Side-chain edits in a minibinder designed against small ubiquitin-related modifier

The site on small ubiquitin-related modifier (SUMO) posed a problem of mixed surface chemistry. Its strands and loops placed nonpolar groups beside charged side chains and exposed backbone, so a binder had to fit their shape while compensating polar groups for the water it displaced.

Target sequence: MADEKPKESVKTENDHINLKVAGQDGSVVQFKIKRHTPLNKLMKAYCERQGLTMRQIRFRFDGQPINETDTPAQLEMEDEDTIDVFQQQTGGLM

Starting minibinder, 89 residues: QLLIFNEEYVESAEDAILAFFEIVMQAKSEEELELVEEQKGRAARLVKRKAKSRAELRRLILRYRYRMFQMEASRRQRRVFRRFARAIQ

Structure prediction before any mutation:
């Protein structure tokens, strides 16, 4: 039997939110980060896990490039928001 | 327009996303955005029923987030659309 009473005093973790990082192939990696931590830590962690360098990819939120000093709080990110990853376009032909 | 998500002529996931996008962009006050946000769950469920793949949904959401930037959507409009996008992703 489900208990649906609201627990107004229940608190989520204070400064942390869960963010998803989604690749164009549909892959998703989840990170937990404090709202005031610069997102460059998340971006570096993503690159390390994926075997990529920061020069190989771009990160966007709300359609906008993420600056390395931006924080989740500054961008008004909420729990379970998604950051999108795109490959760096090199465009070169031989 | 009355800021009401209309399901009658929605045949595709994009139709549903566009319909919700339009009422978000037409809402100009906090009260109007609250009325729109109350409809996000119904809109999100319809989007998910019509979707052919998660890749399609992701491409559509990115397109409309960028369009909101081009149209200089307010922070509150962007927030409502982000919450809708989260409900369908």
């Amino acid at each position: 039997m489900a208990d649906e009473k609201p627990k107004e005093s229940v608190k989520t973790e204070n400064d942390h939110i869960n963010l998803k990082v989604a690749g164009q192939d549909g892959s998703v990696v989840q990170f937990k980060i404090k709202r005031h931590t610069p997102l460059n830590k998340l971006m570096k962690a993503y690159c390390e896990r994926q075997g990529l360098t920061m020069r190989q990819i771009r990160f966007r939120f709300d359609g906008q490039p993420i600056n390395e000093t931006d924080t989740p709080a500054q961008l008004e990110m909420e729990d379970e928001d998604t950051i999108d990853v795109f490959q760096q376009q090199t465009g070169g032909l031989m | 327009q009355l800021l009401i998500f209309n399901e009658e002529y929605v045949e595709s996931a994009e139709d549903a996303i566009l319909a919700f996008f339009e009422i978000v962009m037409q809402a100009k006050s906090e009260e109007e955005l609250e009325l729109v946000e109350e409809q996000k769950g119904r809109a999100a469920r319809l989007v998910k029923r019509k979707a052919k793949s998660r890749a399609e949904l992701r491409r559509l959401i990115l397109r409309y987030r960028y369009r909101m930037f081009q149209m200089e959507a307010s922070r509150r409009q962007r927030r409502v659309f982000r919450r809708f996008a989260r409900a369908i992703q």

All structures and all effects on binding described here were computational predictions, and none was measured. Each trial edited the best design so far, called the reference, and was compared with it. The starting design, the first reference, could not be placed on the target with confidence.

Trial 1. M71E, in binder helix 3, was predicted to be neutral. It exchanged a flexible nonpolar side chain for an acidic one, but neither design had a reliable position on the target, so no contacts could be compared. The starting design remained the reference.

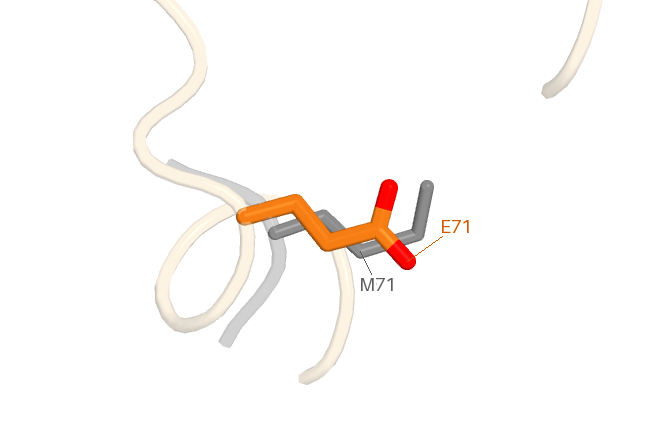
Binder edit M71E, with the old side chain in gray and the new one in orange; target residues, blue in the close-ups, were too distant to be drawn here. Only one of the repeated predictions is pictured each time, with dashes for its possible hydrogen bonds; the discussion ignores those that don't recur across predictions.

Trial 2. R86Y, in helix 4, was disfavored by the calculation. An aromatic ring replaced a positive charge, but the placement of the binder was uncertain before and after, leaving the result without a structural explanation. The edit was discarded.

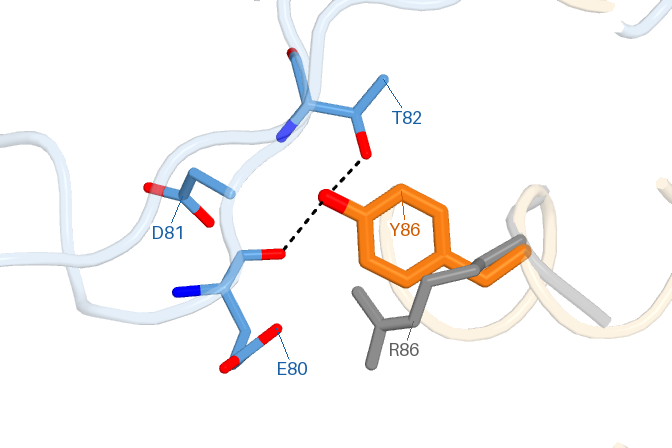
Binder edit R86Y with target residues E80, D81 and T82.

Trial 3. R58Q in helix 3, combined with R86Y in helix 4, was predicted to be harmful. Again there was no dependable complex to inspect. Since R86Y had been disfavored alone, the result showed only that R58Q did not rescue it, and both arginines stayed.

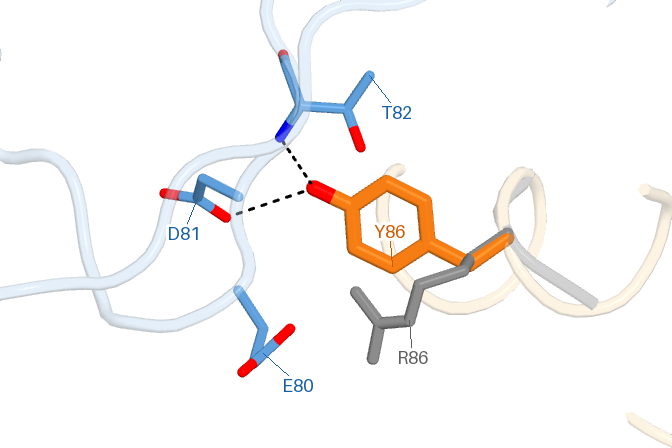
The R86Y edit of trial 3 beside target E80, D81 and T82.

Trial 4. The calculation disfavored R79H, in helix 4. Histidine is shorter than arginine and mostly uncharged at neutral pH, but without a trustworthy pose neither difference could be tied to a contact. The reference was unchanged.

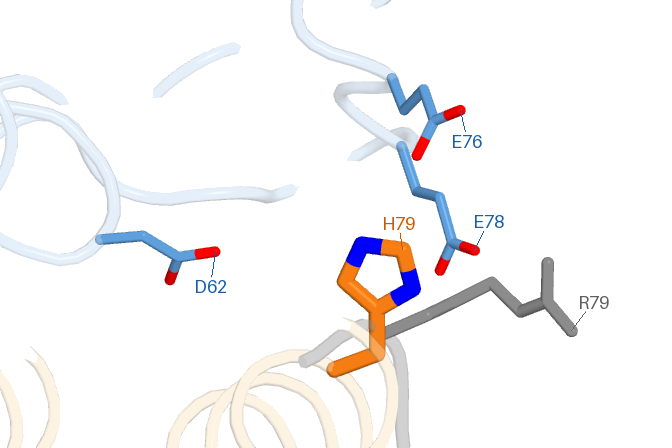
Binder edit R79H with target residues D62, E76 and E78.

Trial 5. V47A in helix 2 and L62F in helix 3 were together predicted to be helpful. The binder now took up a well-defined position, with F62 lying against target A22, G23, Q24, D84, V85 and F86, whereas binder A47 made no consistent contact. A broad, rigid ring plausibly covered this strand surface better than leucine, particularly where the target's alanine and glycine left room. The contacts pointed to F62, although this trial alone did not separate the edits. Both entered the new reference.

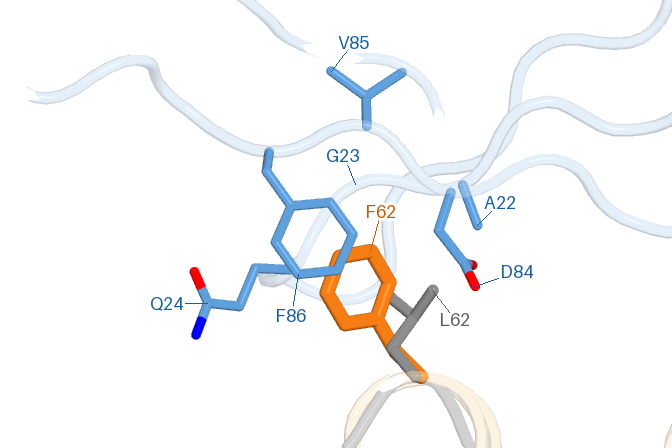
Binder edit L62F with target residues A22, G23, Q24, D84, V85 and F86.

Trial 6. Y66Q, in helix 3, was favored by the calculation. The tyrosine had rested against target R60 and F86. Glutamine kept the contact with F86 and formed a hydrogen bond to target D84. Its slimmer, flexible side chain probably suited a spot where an aromatic ring adjoined a carboxylate, since it could touch the former while donating a hydrogen bond to the latter. The edit was carried forward.

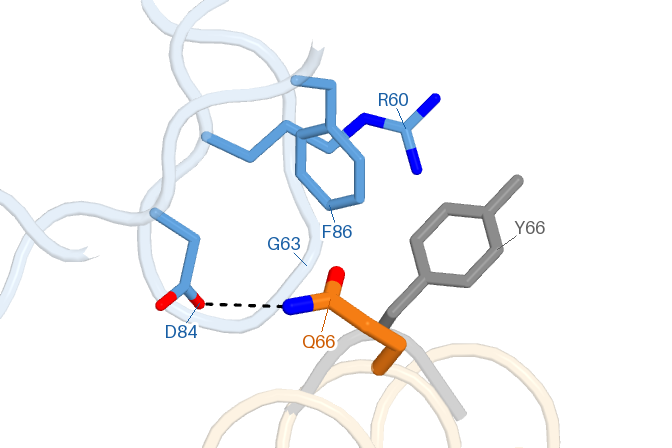
Binder edit Y66Q among target R60, G63, D84 and F86.

Trial 7. F62W in helix 3, together with R78Q in helix 4, was predicted to be very harmful. In the reference, binder F62 covered target A22, G23, Q24, D84 and F86, and binder R78 formed a salt bridge with target D62. The variant could no longer be placed reliably. Tryptophan may have been too large for the strand patch, or neutral glutamine a poor partner for the aspartate, but their shares were unresolved. Neither edit was kept.

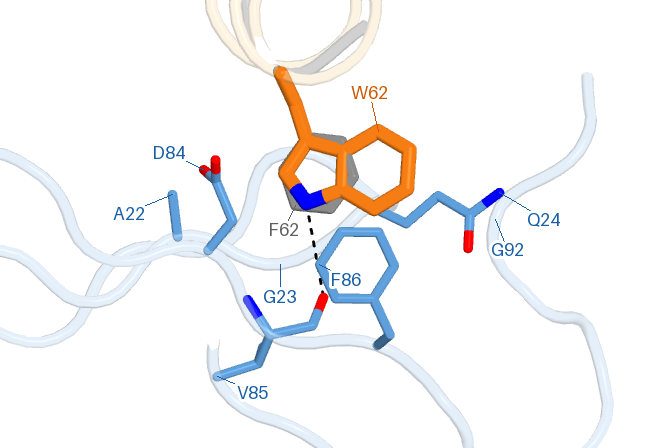
Binder edit F62W with target residues including A22, G23, Q24, D84 and F86.

Trial 8. The paired helix 3 reversions F62L and Q66Y were strongly disfavored. They removed the ring on the strand patch and the amide bonded to target D84, and the defined pose disappeared. This variant was simply the starting design with V47A, and it differed from the trial 5 design only at position 62. That comparison indicated that the pose gained in trial 5 had required phenylalanine. The reference retained F62 and Q66.

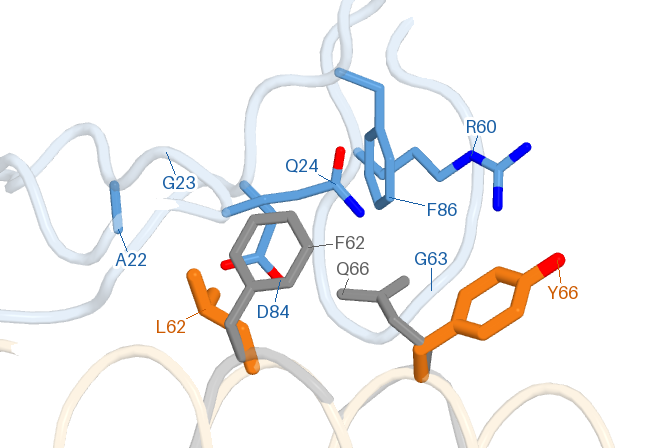
Binder edits F62L and Q66Y with target A22, G23, Q24, R60, G63, D84 and F86.

Trial 9. R78E, in helix 4, was predicted to be very harmful. The arginine had lain against target D62 and paired with its charge, whereas the glutamate variant had no dependable placement. Repulsion between carboxylates was a likely cause. Because a charge reversal removes an attraction and introduces a repulsion at once, the result did not establish that the salt bridge itself was essential. Binder R78 was retained.

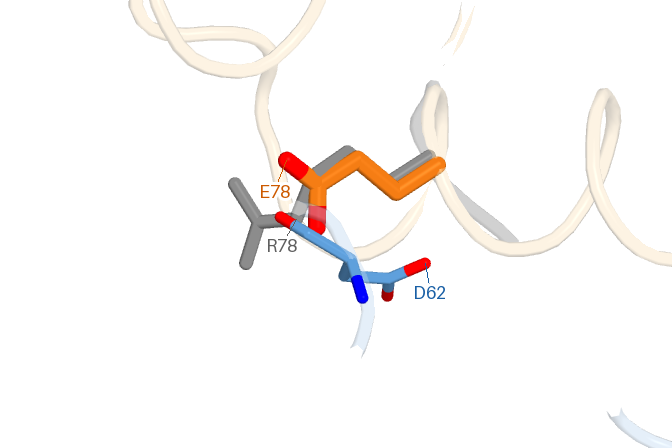
Binder edit R78E beside target D62.

Trial 10. The calculation strongly disfavored R65S combined with Q66Y, both in helix 3. Binder R65 had touched target T82 and formed a salt bridge with target D84, the same carboxylate that accepted a hydrogen bond from binder Q66. With both residues replaced, the binder's position became uncertain. Serine is short and uncharged, and tyrosine had not bonded to D84 earlier, so the pair probably left that aspartate poorly satisfied. The variant was set aside.

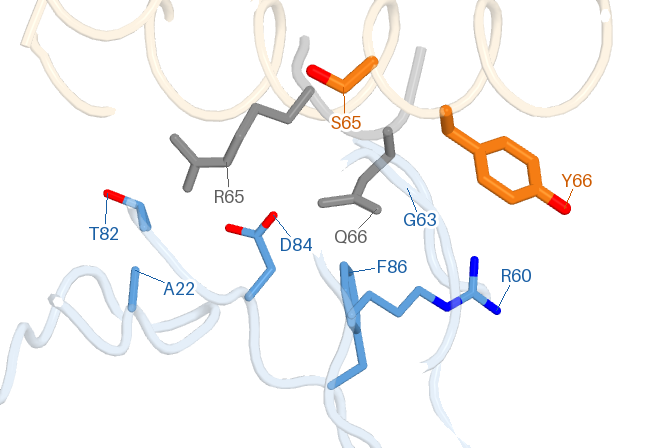
Binder edits R65S and Q66Y with target A22, R60, G63, T82, D84 and F86.

Trial 11. Y9L, in a binder loop, and Q66Y, in helix 3, were jointly predicted to be harmful. Neither residue at position 9 engaged the target consistently. Binder Y66 returned to target R60 and F86, giving up the hydrogen bond to target D84. Elsewhere, binder R65 lost its packing against D84, and binder Q89 lost its contact with target K20 and its hydrogen bond to the backbone of target E80. The result agreed with the preference for glutamine in trial 6, although a contribution from Y9L could not be excluded. Both edits were dropped.

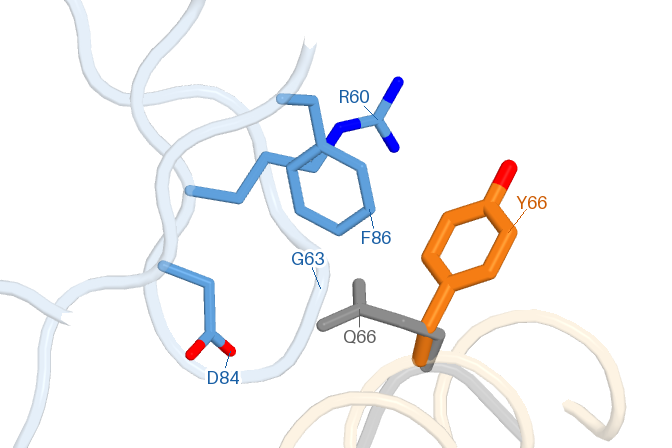
Binder edit Q66Y among target R60, G63, D84 and F86.

Trial 12. F20Y in helix 1, together with F69G in helix 3, was strongly favored by the calculation. Binder position 20 had no persistent contact in either form. Binder F69 had leaned on target G63 and Q64, whereas G69 formed a backbone hydrogen bond to Q64. Removing the ring may have let the helix approach this loop closely enough to offset glycine's usual cost in helix stability, though F20Y could have contributed indirectly. The salt bridge from binder R78 to target D62 was lost, suggesting that it was dispensable in this setting. Both edits were carried forward.

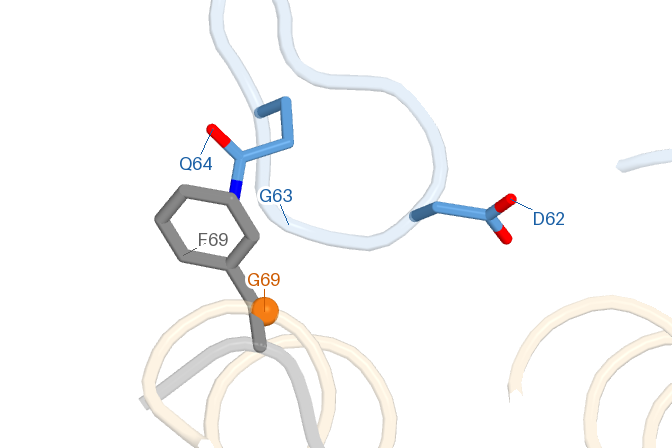
Binder edit F69G with target residues D62, G63 and Q64.

Trial 13. A55R and R59I, both in helix 3, were predicted to be helpful as a pair. Binder A55 had only grazed target G26, while R55 lay against it and donated a hydrogen bond to the backbone of target D25. At binder position 59, isoleucine touched D25 as arginine had done. The longer reach of R55 offered a plausible explanation, and R59 had formed no salt bridge that could be lost, but neither edit was tested alone. This variant became the reference.

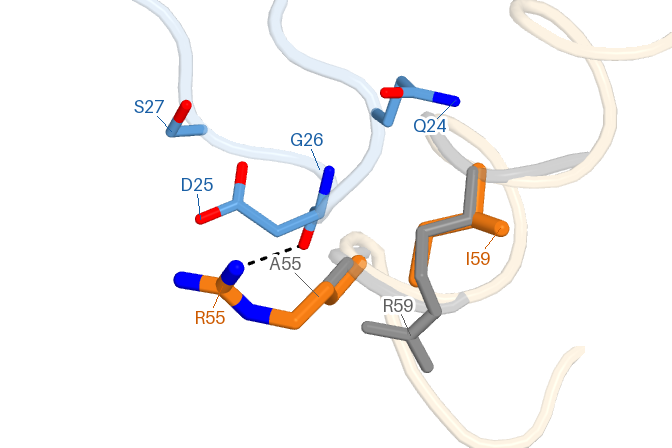
Binder edits A55R and R59I beside target Q24, D25, G26 and S27.

Trial 14. R58S in helix 3 and R82N in helix 4 were together predicted to be very harmful. Binder S58 still touched target G26 but lacked the arginine's hydrogen bond to its backbone. Binder R82 had lain against target F61, formed salt bridges with target D62 and D81, and bonded to the backbone of target E76; N82 held no lasting contact. Binder G69 also lost its bond to target Q64, and binder R86 its salt bridge with target E78. New salt bridges from binder R79 to target E78 and D81 evidently did not compensate. The shorter, neutral side chains probably lacked the reach and charge for these sites, and neither was adopted.

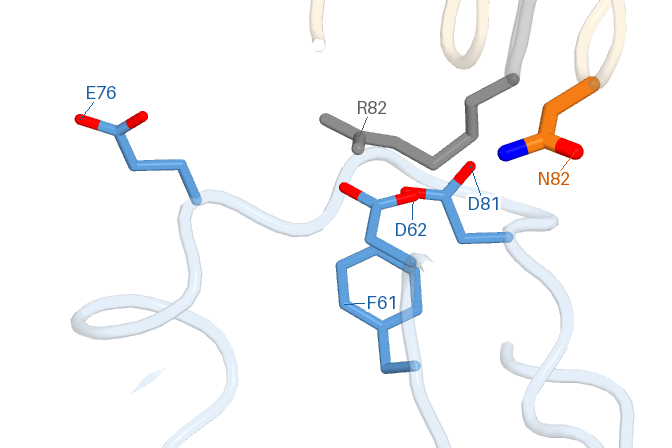
Binder edit R82N with target residues F61, D62, E76 and D81.

Trial 15. R55H in helix 3, combined with R82W in helix 4, was strongly disfavored. Binder H55 stayed against target G26 without bonding to the backbone of target D25. Binder W82 rested on target E80 and D81 but reproduced none of the arginine's polar interactions. Binder G69 again lost its bond to target Q64, and binder R86 no longer packed against target E78 and D81, although binder R79 gained a salt bridge with D81. Bulk thus seemed a poor substitute for charge at position 82, with the caveat that each replacement there came with another edit. The reference stood.

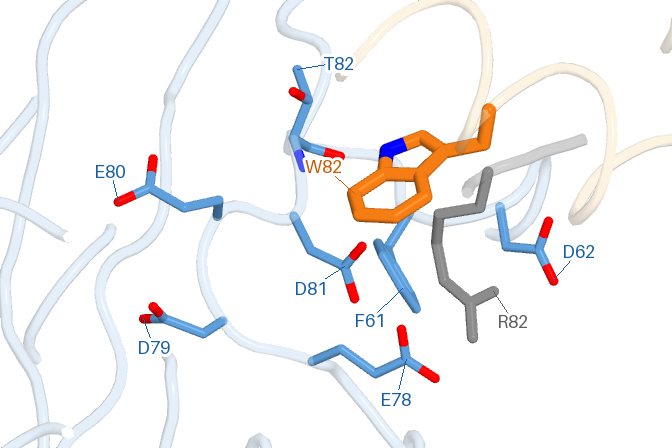
Binder edit R82W with target residues including F61, D62, E78, E80 and D81.

Trial 16. G69R, in helix 3, was predicted to be harmful. The backbone hydrogen bond to target Q64 gave way to packing against target R60 and G63 and a bond to the G63 backbone, with the new positive charge close to that of R60. Binder R78 gained a bond to the backbone of target D62, but binder R82 lost its packing on D62, and binder R86 its bond to the backbone of target D79. Charge repulsion and renewed bulk probably outweighed the added contacts. Glycine was retained.

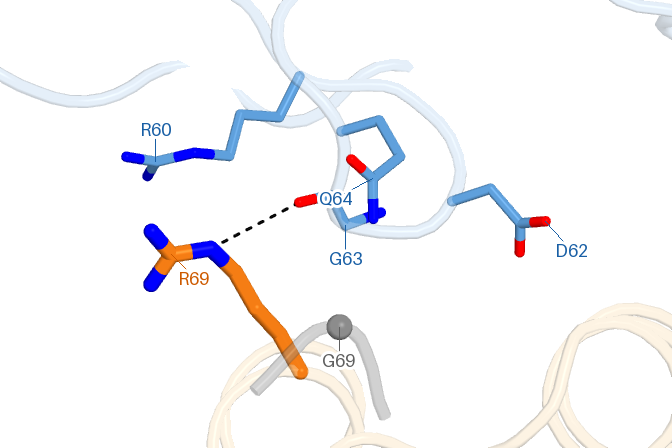
Binder edit G69R among target R60, D62, G63 and Q64.

The best design overall was that of trial 13, which carried F20Y, V47A, A55R, R59I, L62F, Y66Q and F69G. It was strongly favored over the starting design, and its interface was predicted with confidence.

Final sequence: QLLIFNEEYVESAEDAILAYFEIVMQAKSEEELELVEEQKGRAARLAKRKAKSRRELRILIFRYRQRMGQMEASRRQRRVFRRFARAIQ

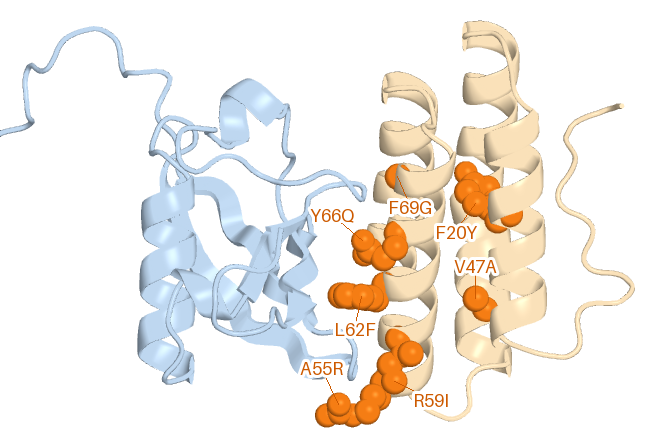
The whole final complex, with the target in pale blue, the binder in pale orange and side chains that differ from the start as orange spheres.

The predictions favored a binder that laid helix 3 on the target's strands and helix 4 along its acidic loops. On helix 3, the clearest preferences were phenylalanine at position 62, over the patch around target G23 and F86, and glutamine at 66, which in the final model bonded to target R60 and D84. Binder R65 supplied a countercharge for D84. Glycine was preferred at 69, where the helix met target Q64, and binder R55 and R58 reached the backbone of target D25 and G26. Support for these helix 3 arginines came from paired edits only.

On helix 4, the predictions favored long, positively charged side chains. Binder R82 bridged target D62 and D81, and binder R86 paired with target E78 and D81. Binder R75 and R79 met target E76, and binder R83 met target E78, although positions 75 and 83 were never varied. The clearest things to avoid were leucine at 62, tyrosine at 66, arginine at 69 and a negative charge at 78. Paired edits also cast doubt on tryptophan at 62, phenylalanine at 69 and uncharged residues at 82, whether small or bulky.